# Fitting a nanobody to a HAD family phosphatase

A loop phenylalanine, next to an aspartate and near a helical tyrosine, marks this site on the target, a HAD family phosphatase from Anaerobiospirillum. None of these nanobodies has been made or tested; structures and binding outcomes alike are predictions.

Target: MALTLREQIDLYPYVIFDMDGTLLNSEIWHHEAWNQMLTEFGMPRLSTAQLYSFGGLPTPEISRRICELNHVQADINAMSKRKTELYTTKYMFNPEPFPEICNLLKELSASGKRIAIATSSHKKESEYLLGKHGILPYVHALITGEQVQRGKPNPDIYLLAAQKLGTPAEQCLVFEDTVVGMAGVKNAHMAAVKVFDGHYDCDHVIPFEEDWSPSQA

Starting nanobody: EVQLVESGGGTVQPGGSLRLSCEVSGTSFRIIVSGWDRQAPGKQRELVATIFWRGRKLYADSVKGRFAISRDKDKNTVYLEMNNLKPEDTAVYYCDVAFIDRSGLYVSVSWGQGTQVTVSS

Predicted starting complex, target first:
């Protein structure tokens, strides 16, 4: 009989989790920060669907695309800085855990697997949120955005996580929620489980050799 | 390409009800997020309701308990049941969807032209 998704996950001794959108429901608060900045800059608010279309993109790239949508020439650095400031001062500590994925992390750690978290977010924010929600004690390594030169879809953060876990890439399984993040996992030559909004978004572990398609998952 | 057709708007008295529909059509795609936003005259567009692919729902505080979002996956249609309508609910209501197209390379968005809801005594 074919293995279930959970039985396939259980075959991996080393597991890496993305934080935002995978363990923590931070996207809705990033969306609030974007829309507050847009209001301040006199631009239209974006819908939930529009904001999800930017998932995984760097903040300056999102600002640039917003300017293109509105056919305006605005200061992209100022937009990006203001959004970041709004997020960090008003919303950064609001995210709640996705229960299913966080419980899985704890179960895998308790079963003897070595766990890392790899996040584009900063160290102080990540440690606070993961500590507040009782996740950090189960984690063997935390890799944050300032520890790598290149962000997703480059593999750098995942390769550093594997290094900290003391494992080759082939023994790692990564949980990720964005197309950009999944590209980073593939570029790291690691297996993946796609998630979205706190649930599995695939029915099998995606090996690093597979030409995976998000439209069919 | 993905297209949206909104319907169900109109004029009602306070306390009345309306059901908005957003029918999504096009070539091969997978919807991941659907929602309704609204814009009253002279005001900023605001979130009304969101429904995720697995059925989780989000509502603005101003509509909780009065509005219900739902989806018929077989018809690719998103609904907004609006009950106990108030004059402050008067707005153009917009449906939109985030989806992954056949290529699987991007999350894209489509939206409709909006449907007018007017609540007046």
């Amino acid at each position: 009989m074919a293995l279930t998704l959970r039985e396939q996950i259980d075959l991996y001794p080393y597991v890496i989790f993305d934080m935002d959108g995978t363990l923590l429901n931070s996207e809705i608060w990033h969306h609030e920060a974007w829309n507050q900045m847009l209001t301040e800059f006199g631009m239209p608010r974006l819908s939930t669907a529009q904001l999800y279309s930017f998932g995984g993109l760097p903040t300056p790239e999102i600002s640039r695309r917003i300017c293109e949508l509105n056919h305006v020439q605005a200061d992209i650095n100022a937009m990006s800085k203001r959004k970041t400031e709004l997020y960090t001062t008003k919303y950064m500590f609001n995210p709640e855990p996705f229960p299913e994925i966080c419980n899985l992390l704890k179960e895998l750690s308790a079963s003897g697997k070595r766990i890392a978290i790899a996040t584009s977010s900063h160290k102080k924010e990540s440690e606070y949120l993961l500590g507040k929600h009782g996740i950090l004690p189960y984690v063997h390594a935390l890799i944050t955005g300032e520890q790598v030169q290149r962000g997703k879809p480059n593999p750098d953060i995942y390769l550093l996580a594997a290094q900290k876990l003391g494992t080759p890439a082939e023994q790692c399984l990564v949980f990720e929620d964005t197309v950009v993040g999944m590209a980073g996992v593939k570029n790291a030559h690691m297996a993946a489980v796609k998630v979205f909004d706190g649930h599995y978004d695939c029915d099998h572990v995606i090996p690093f050799e597979e030409d995976w398609s998000p439209s069919q998952a | 390409e993905v297209q949206l057709v909104e319907s169900g708007g109109g004029t009602v008295q306070p306390g009345g009800s309306l059901r908005l529909s957003c029918e999504v059509s096009g070539t091969s795609f997978r919807i991941i997020v659907s929602g309704w936003d609204r814009q009253a005259p002279g005001k900023q567009r605001e979130l009304v309701a969101t429904i995720f692919w697995r059925g989780r729902k989000l509502y603005a505080d101003s509509v909780k308990g009065r509005f219900a979002i739902s989806r018929d996956k077989d018809k690719n249609t998103v609904y907004l049941e609006m009950n106990n309508l108030k004059p402050e609910d008067t707005a153009v209501y917009y449906c939109d969807v985030a989806f992954i197209d056949r290529s699987g390379l991007y999350v894209s968005v489509s939206w409709g032209q909006g449907t007018q809801v007017t609540v007046s005594s």

Numbering is sequential along each chain, with no antibody scheme. At each step a script applies swaps to the reference, the best design so far. Swapped residues are always the binder's, and their contact partners are the target's.

## CDR2 and the loop around target F196

Q: What happens to binding with F52Y+W53Y+R56Y+R102Q? Binder F52 rests against target Y52, F196 and D197, and R56 forms a salt bridge with D197. W53 and R102 have no lasting contacts.

A: Predicted binding gets much weaker, with no reliable pose. Losing the salt bridge is a plausible cause, but the four swaps cannot be separated.

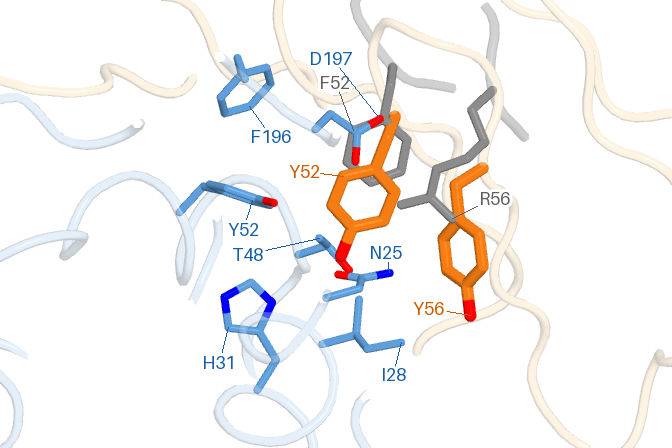
F52Y and R56Y near target Y52, F196 and D197, with old side chains gray, new ones orange and target residues blue. Throughout, dashed lines are the polar contacts of just the one model drawn; the text follows the consensus of the predictions, so the two can differ.

Q: How does F52S+V97L+S103T+G104Q affect recognition? F52 sits on the target's aromatic pair, Y52 and F196. In CDR3, V97 grazes target A49, G104 grazes V179 and S213 to S215, and S103 has no regular partner.

A: Predicted recognition suffers badly, and the binder cannot be placed with confidence. Removing the ring is the likeliest cause, since the other positions contribute little contact.

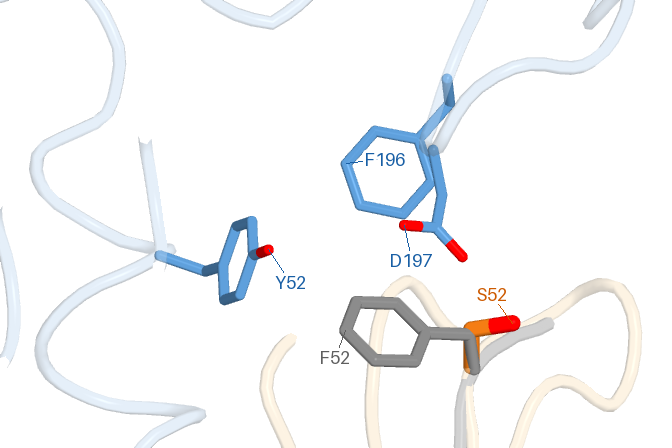
F52S, overlaid on the earlier pose, beside target Y52, F196 and D197.

Q: Is F52S alone, changing only that aromatic contact, worth pursuing?

A: No, it is predicted to bind far worse, again without a settled pose. This swap suffices to do the damage, probably because serine is too small and polar to cover the target's rings.

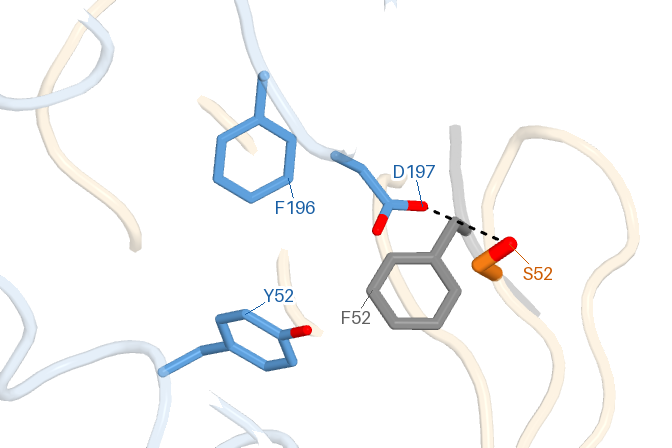
F52S beside target Y52, F196 and D197.

## The base of CDR3

Q: Weaker or stronger: the binder with D96I? D96 hydrogen-bonds to target S47 and lies against A49.

A: Much weaker in the prediction, with no dependable pose. Isoleucine's side chain cannot hydrogen-bond, and its branched shape may fit poorly here.

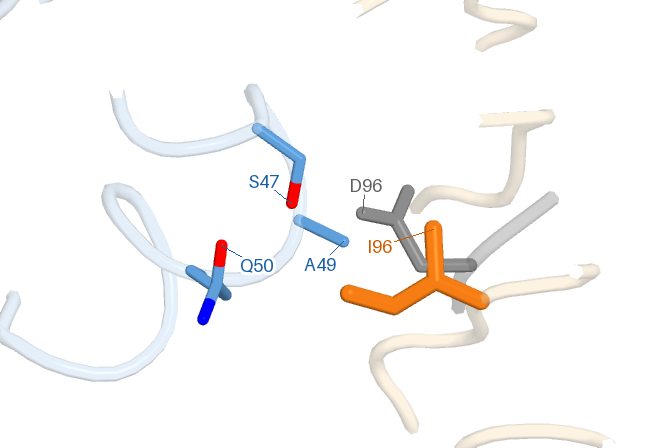
D96I beside target S47, A49 and Q50.

## The aromatic patch and the target's tail

Q: Does I32L+F52Y+I100M+L105K strengthen, weaken or preserve binding? I32 in CDR1 shares target F196 with F52. In CDR3, I100 meets target P214 and S215, and L105 brushes V179.

A: It strengthens binding, by this estimate, and becomes the reference. In a shifted pose, L32 keeps F196, binder Y52 touches F196 and D197, and M100 reaches V179, W212 and P214; K105 has no stable partner. Binder CDR1 gains contacts along the target's C-terminal tail, while V33, V107 and V109 each lose some packing. Flexible methionine may suit the nonpolar surface it meets, though no swap is isolated.

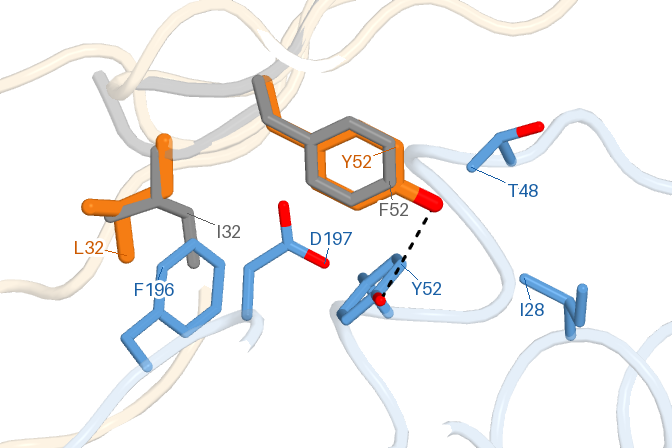
F52Y and I32L near target Y52, F196 and D197.

Q: What happens with R30F+R54Y+R102S+Y106S? R30 in CDR1 pairs with target D201 and touches the tail, which R102 skims. R54 meets target H199 and hydrogen-bonds to the Y200 backbone. Y106 lies on target Y52, S53 and G55.

A: Computed binding gets far weaker, leaving no trustworthy pose. Removing three arginines may cost attraction to the acidic loop that carries target D201.

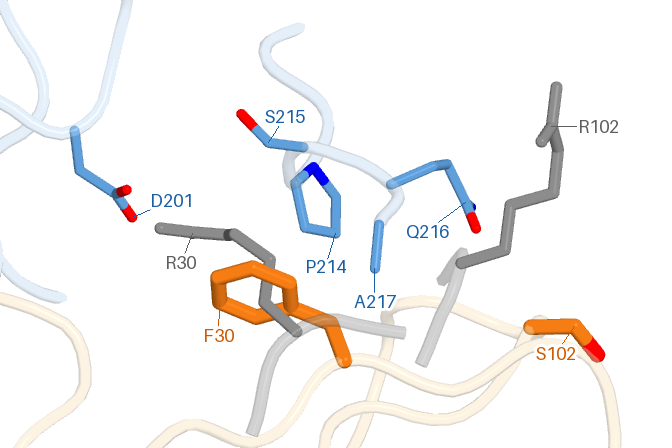
R30F and R102S, overlaid on the earlier pose, near target D201 and P214 to A217.

Q: How does Y106R alone affect recognition, given the tyrosine's contacts with target Y52, S53 and G55?

A: Predicted recognition improves, and the swap joins the reference. R106 only grazes target V179, but binder K105 now forms a salt bridge with D211, and R30 settles against P214 as other CDR1 contacts with the tail lapse. The benefit seems indirect, perhaps a rearrangement of CDR3.

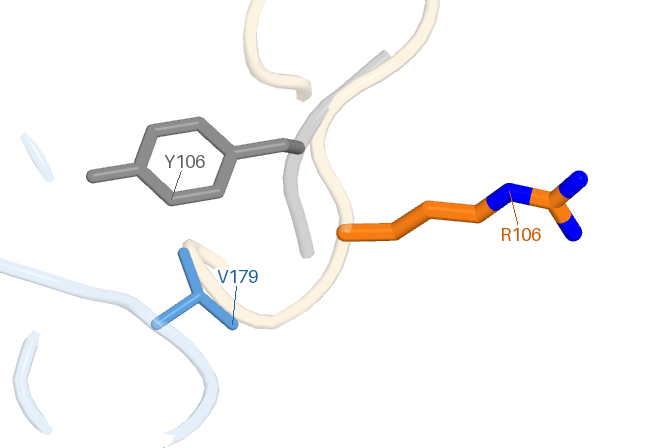
Y106R near target V179, with the old binder overlaid on the new pose.

Q: Is Y52S worth pursuing? Binder Y52 currently leans on target Y52 and D197.

A: No, it is expected to bind far worse. Serine hydrogen-bonds to D197, but the pose moves: binder T50 loses its hydrogen bond to T48, M100 leaves W212, and K105 approaches the like-charged target R65. A small polar group again seems unable to replace a ring.

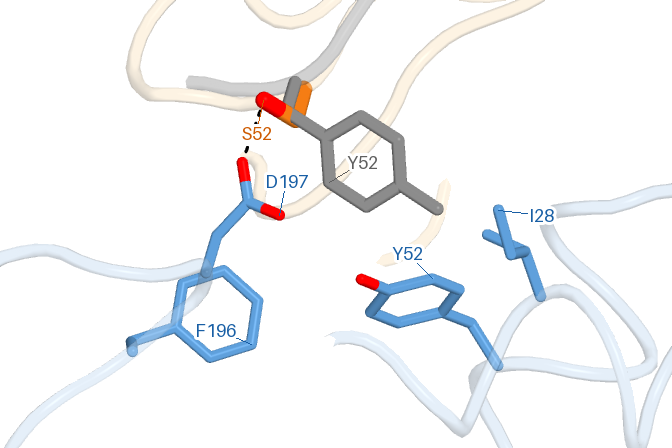
Binder Y52S among target I28, Y52, F196 and D197.

## The acidic loop and its neighbours

Q: What happens with R54Y+R56Y+D96E+D101T? R54 engages target H199, Y200 and D201, and R56 pairs with D197. D96 now only skims S47 and A49, and D101 skims P214.

A: Modelled binding gets much weaker, and no clear pose emerges. Tyrosines cannot keep the salt bridges to D201 and D197, a likely cost, though the longer E96 could also matter.

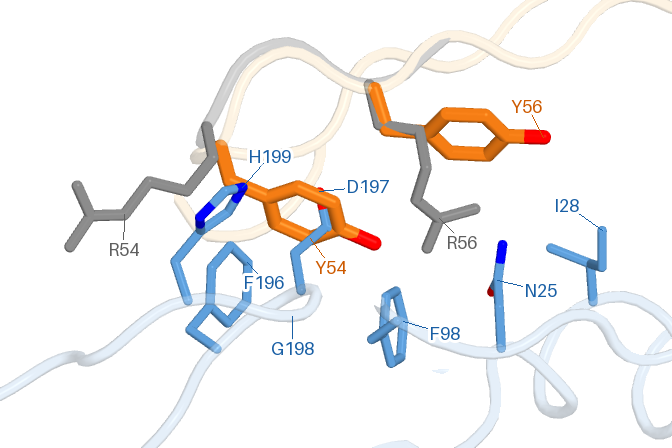
R54Y and R56Y, overlaid on the earlier pose, near target N25, D197 and H199.

Q: How does L32V+W53I+R56H+R102Y affect recognition? L32 touches target Y52 and F196, W53 now touches F196, R56 pairs with D197, and R102 brushes S213 and P214.

A: Predicted recognition suffers severely, and the placement is uncertain. Smaller side chains may uncover F196, while short, mostly neutral histidine is a poor partner for D197.

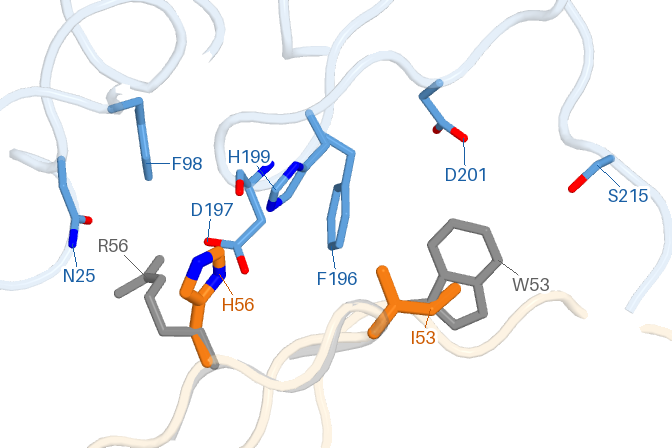
R56H and W53I, overlaid on the earlier pose, near target N25, F196 and D197.

Q: What happens with W53S+M100I+R102E+R106P? W53 contacts target F196, and M100 contacts W212 and P214. R102 skims the tail, and R106 skims V179.

A: Predicted binding gets weaker. S53 only brushes F196, I100 trades the tail for V179, E102 grazes Q216, and P106 meets target S53. Thinner packing around F196 and the tail may outweigh contacts gained near target A49.

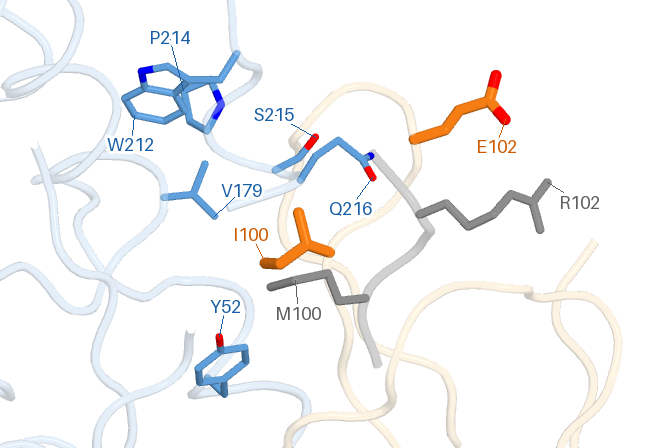
M100I and R102E near target V179, W212, P214 and Q216.

Q: What does R30G do to recognition? R30 forms a salt bridge with target D201 and rests on P214.

A: Recognition suffers in the model. Glycine merely skims the tail, the pose shifts, and binder K105 loses target D211. Binder S28 and F29 regain their tail contacts, apparently too little to replace the salt bridges.

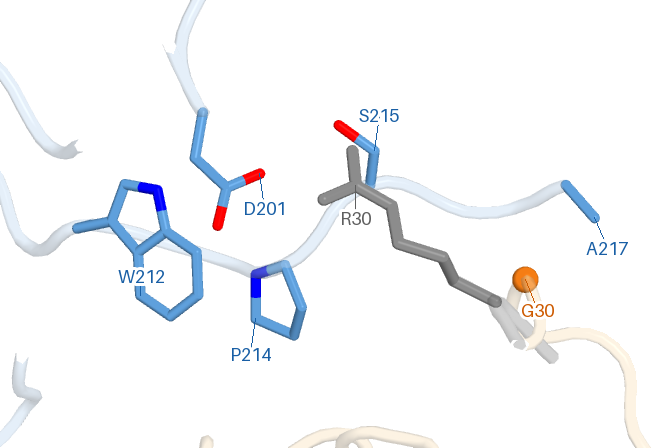
R30G near target D201, P214, S215 and A217.

Q: Is L32Y+R54E+R56K+D96G worth pursuing? L32 sits on the aromatic pair, R54 and R56 pair with target D201 and D197, and D96 lightly touches S47 and A49.

A: No, predicted binding is far worse, with no credible pose. Glutamate at binder position 54 would probably repel the acidic loop, although any of the other swaps may contribute.

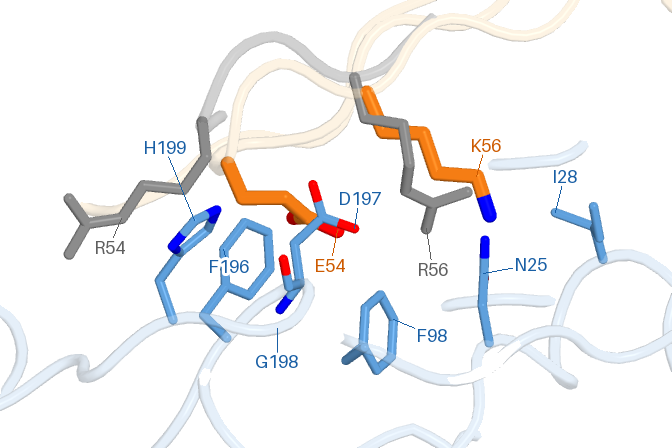
R54E and R56K, overlaid on the earlier pose, near target F196, D197 and H199.

## The helices around target I28 and A49

Q: Weaker or stronger: the binder with S34A+K57T+L58F+F99W? L58 in CDR2 touches target I28; the other three make no sustained contact.

A: Stronger, as predicted, and this becomes the reference. F58 spans target I28 and W29, while A34, T57 and W99 remain without steady partners. Binder D96 packs against S47 and the R102 backbone hydrogen-bonds to S213, while K105 loses packing with D211 but keeps its salt bridge. The broader nonpolar face of F58 is a plausible explanation, though the other swaps could help by shaping the binder.

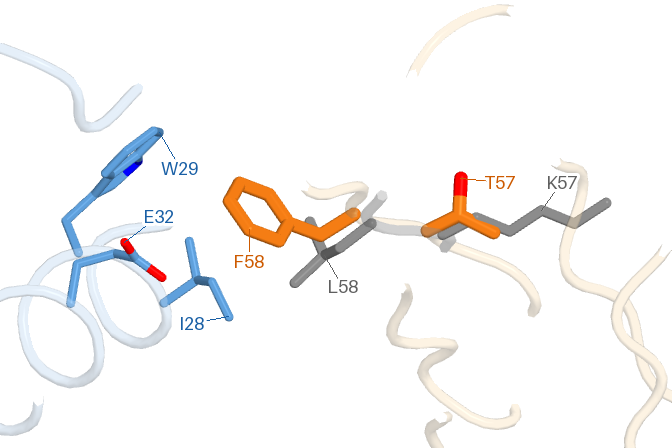
L58F and K57T near target I28, W29 and E32.

Q: Does R56E+D96M+V97I+S103G strengthen, weaken or preserve binding? R56 bonds with target N25 and D197, and D96 rests on S47 and A49. V97 grazes A49, and S103 grazes W212 and P214.

A: It weakens binding greatly, by this estimate, and the pose is unresolved. A negative charge facing D197 is a likely cause, as is another nonpolar replacement for D96.

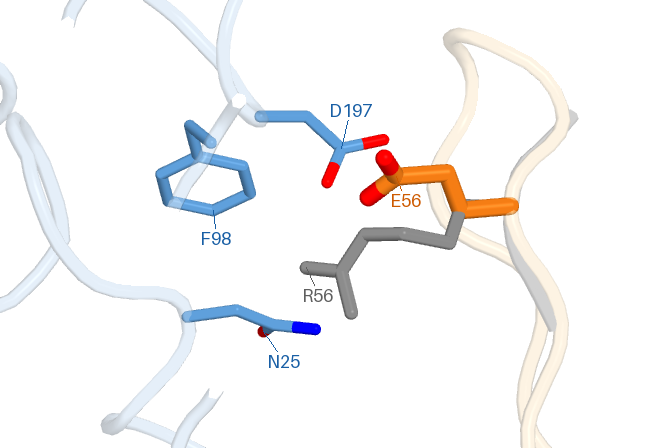
R56E, overlaid on the earlier pose, near target N25, F98 and D197.

Q: What happens with A98I? This CDR3 alanine sits against target A49.

A: Computed binding gets much weaker, with no convincing pose. There is probably too little room against the helix for a larger, branched side chain.

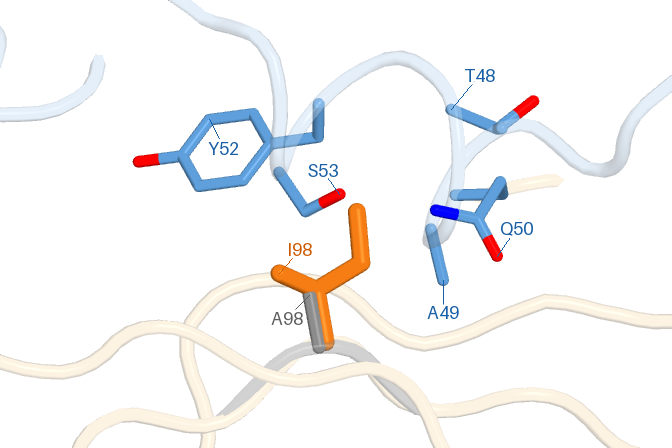
A98I, overlaid on the earlier pose, beside target A49, Y52 and S53.

Q: How does R56K+F58W+K105R+V107N affect recognition? R56 holds target N25 and D197, F58 covers I28 and W29, K105 pairs with D211, and V107 meets target Y52 and S53.

A: Predicted recognition suffers greatly. The pose shifts, K56 and W58 have no lasting contacts, R105 only brushes S215, and N107 only brushes S53. Keeping charge or aromatic character may not be enough when reach and shape change, though the polar N107 could share the blame.

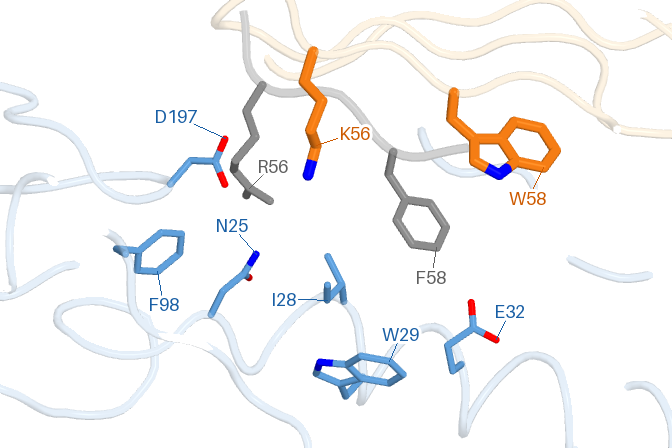
R56K and F58W near target N25, I28, W29 and D197.

## The whole interface

The best design carries I32L+S34A+F52Y+K57T+L58F+F99W+I100M+L105K+Y106R. It has a confidently modelled interface and is predicted to bind far better than the start.

Final nanobody: EVQLVESGGGTVQPGGSLRLSCEVSGTSFRILVAGWDRQAPGKQRELVATIYWRGRTFYADSVKGRFAISRDKDKNTVYLEMNNLKPEDTAVYYCDVAWMDRSGKRVSVSWGQGTQVTVSS

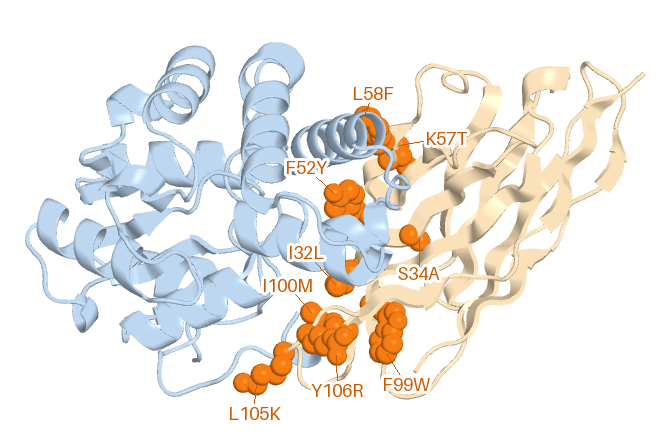
The final complex, with the target pale blue, the binder pale orange and side chains that differ from the start as orange spheres.

The predictions favor a ring, phenylalanine or tyrosine, at binder position 52, with an aliphatic residue at 32 helping to cover target Y52 and F196. Around this core they favor arginines facing the acidic loop: R30 for target D201, R56 for D197 and R54 beside H199. Of these three, only R30 is supported by a single swap.

Against target S47 to A49, the models favor a small A98 and a polar D96, with binder T50 hydrogen-bonding to T48. At the edges, the favored combinations put F58 on target I28 and W29, M100 on W212 and P214, and K105 beside D211. Arginine is preferred to tyrosine at binder position 106, apparently indirectly.

The predictions argue against serine at binder position 52, glycine at 30 and isoleucine at 96 or 98. They also counsel keeping R54 and R56, since every combination that replaces either is predicted to bind far worse.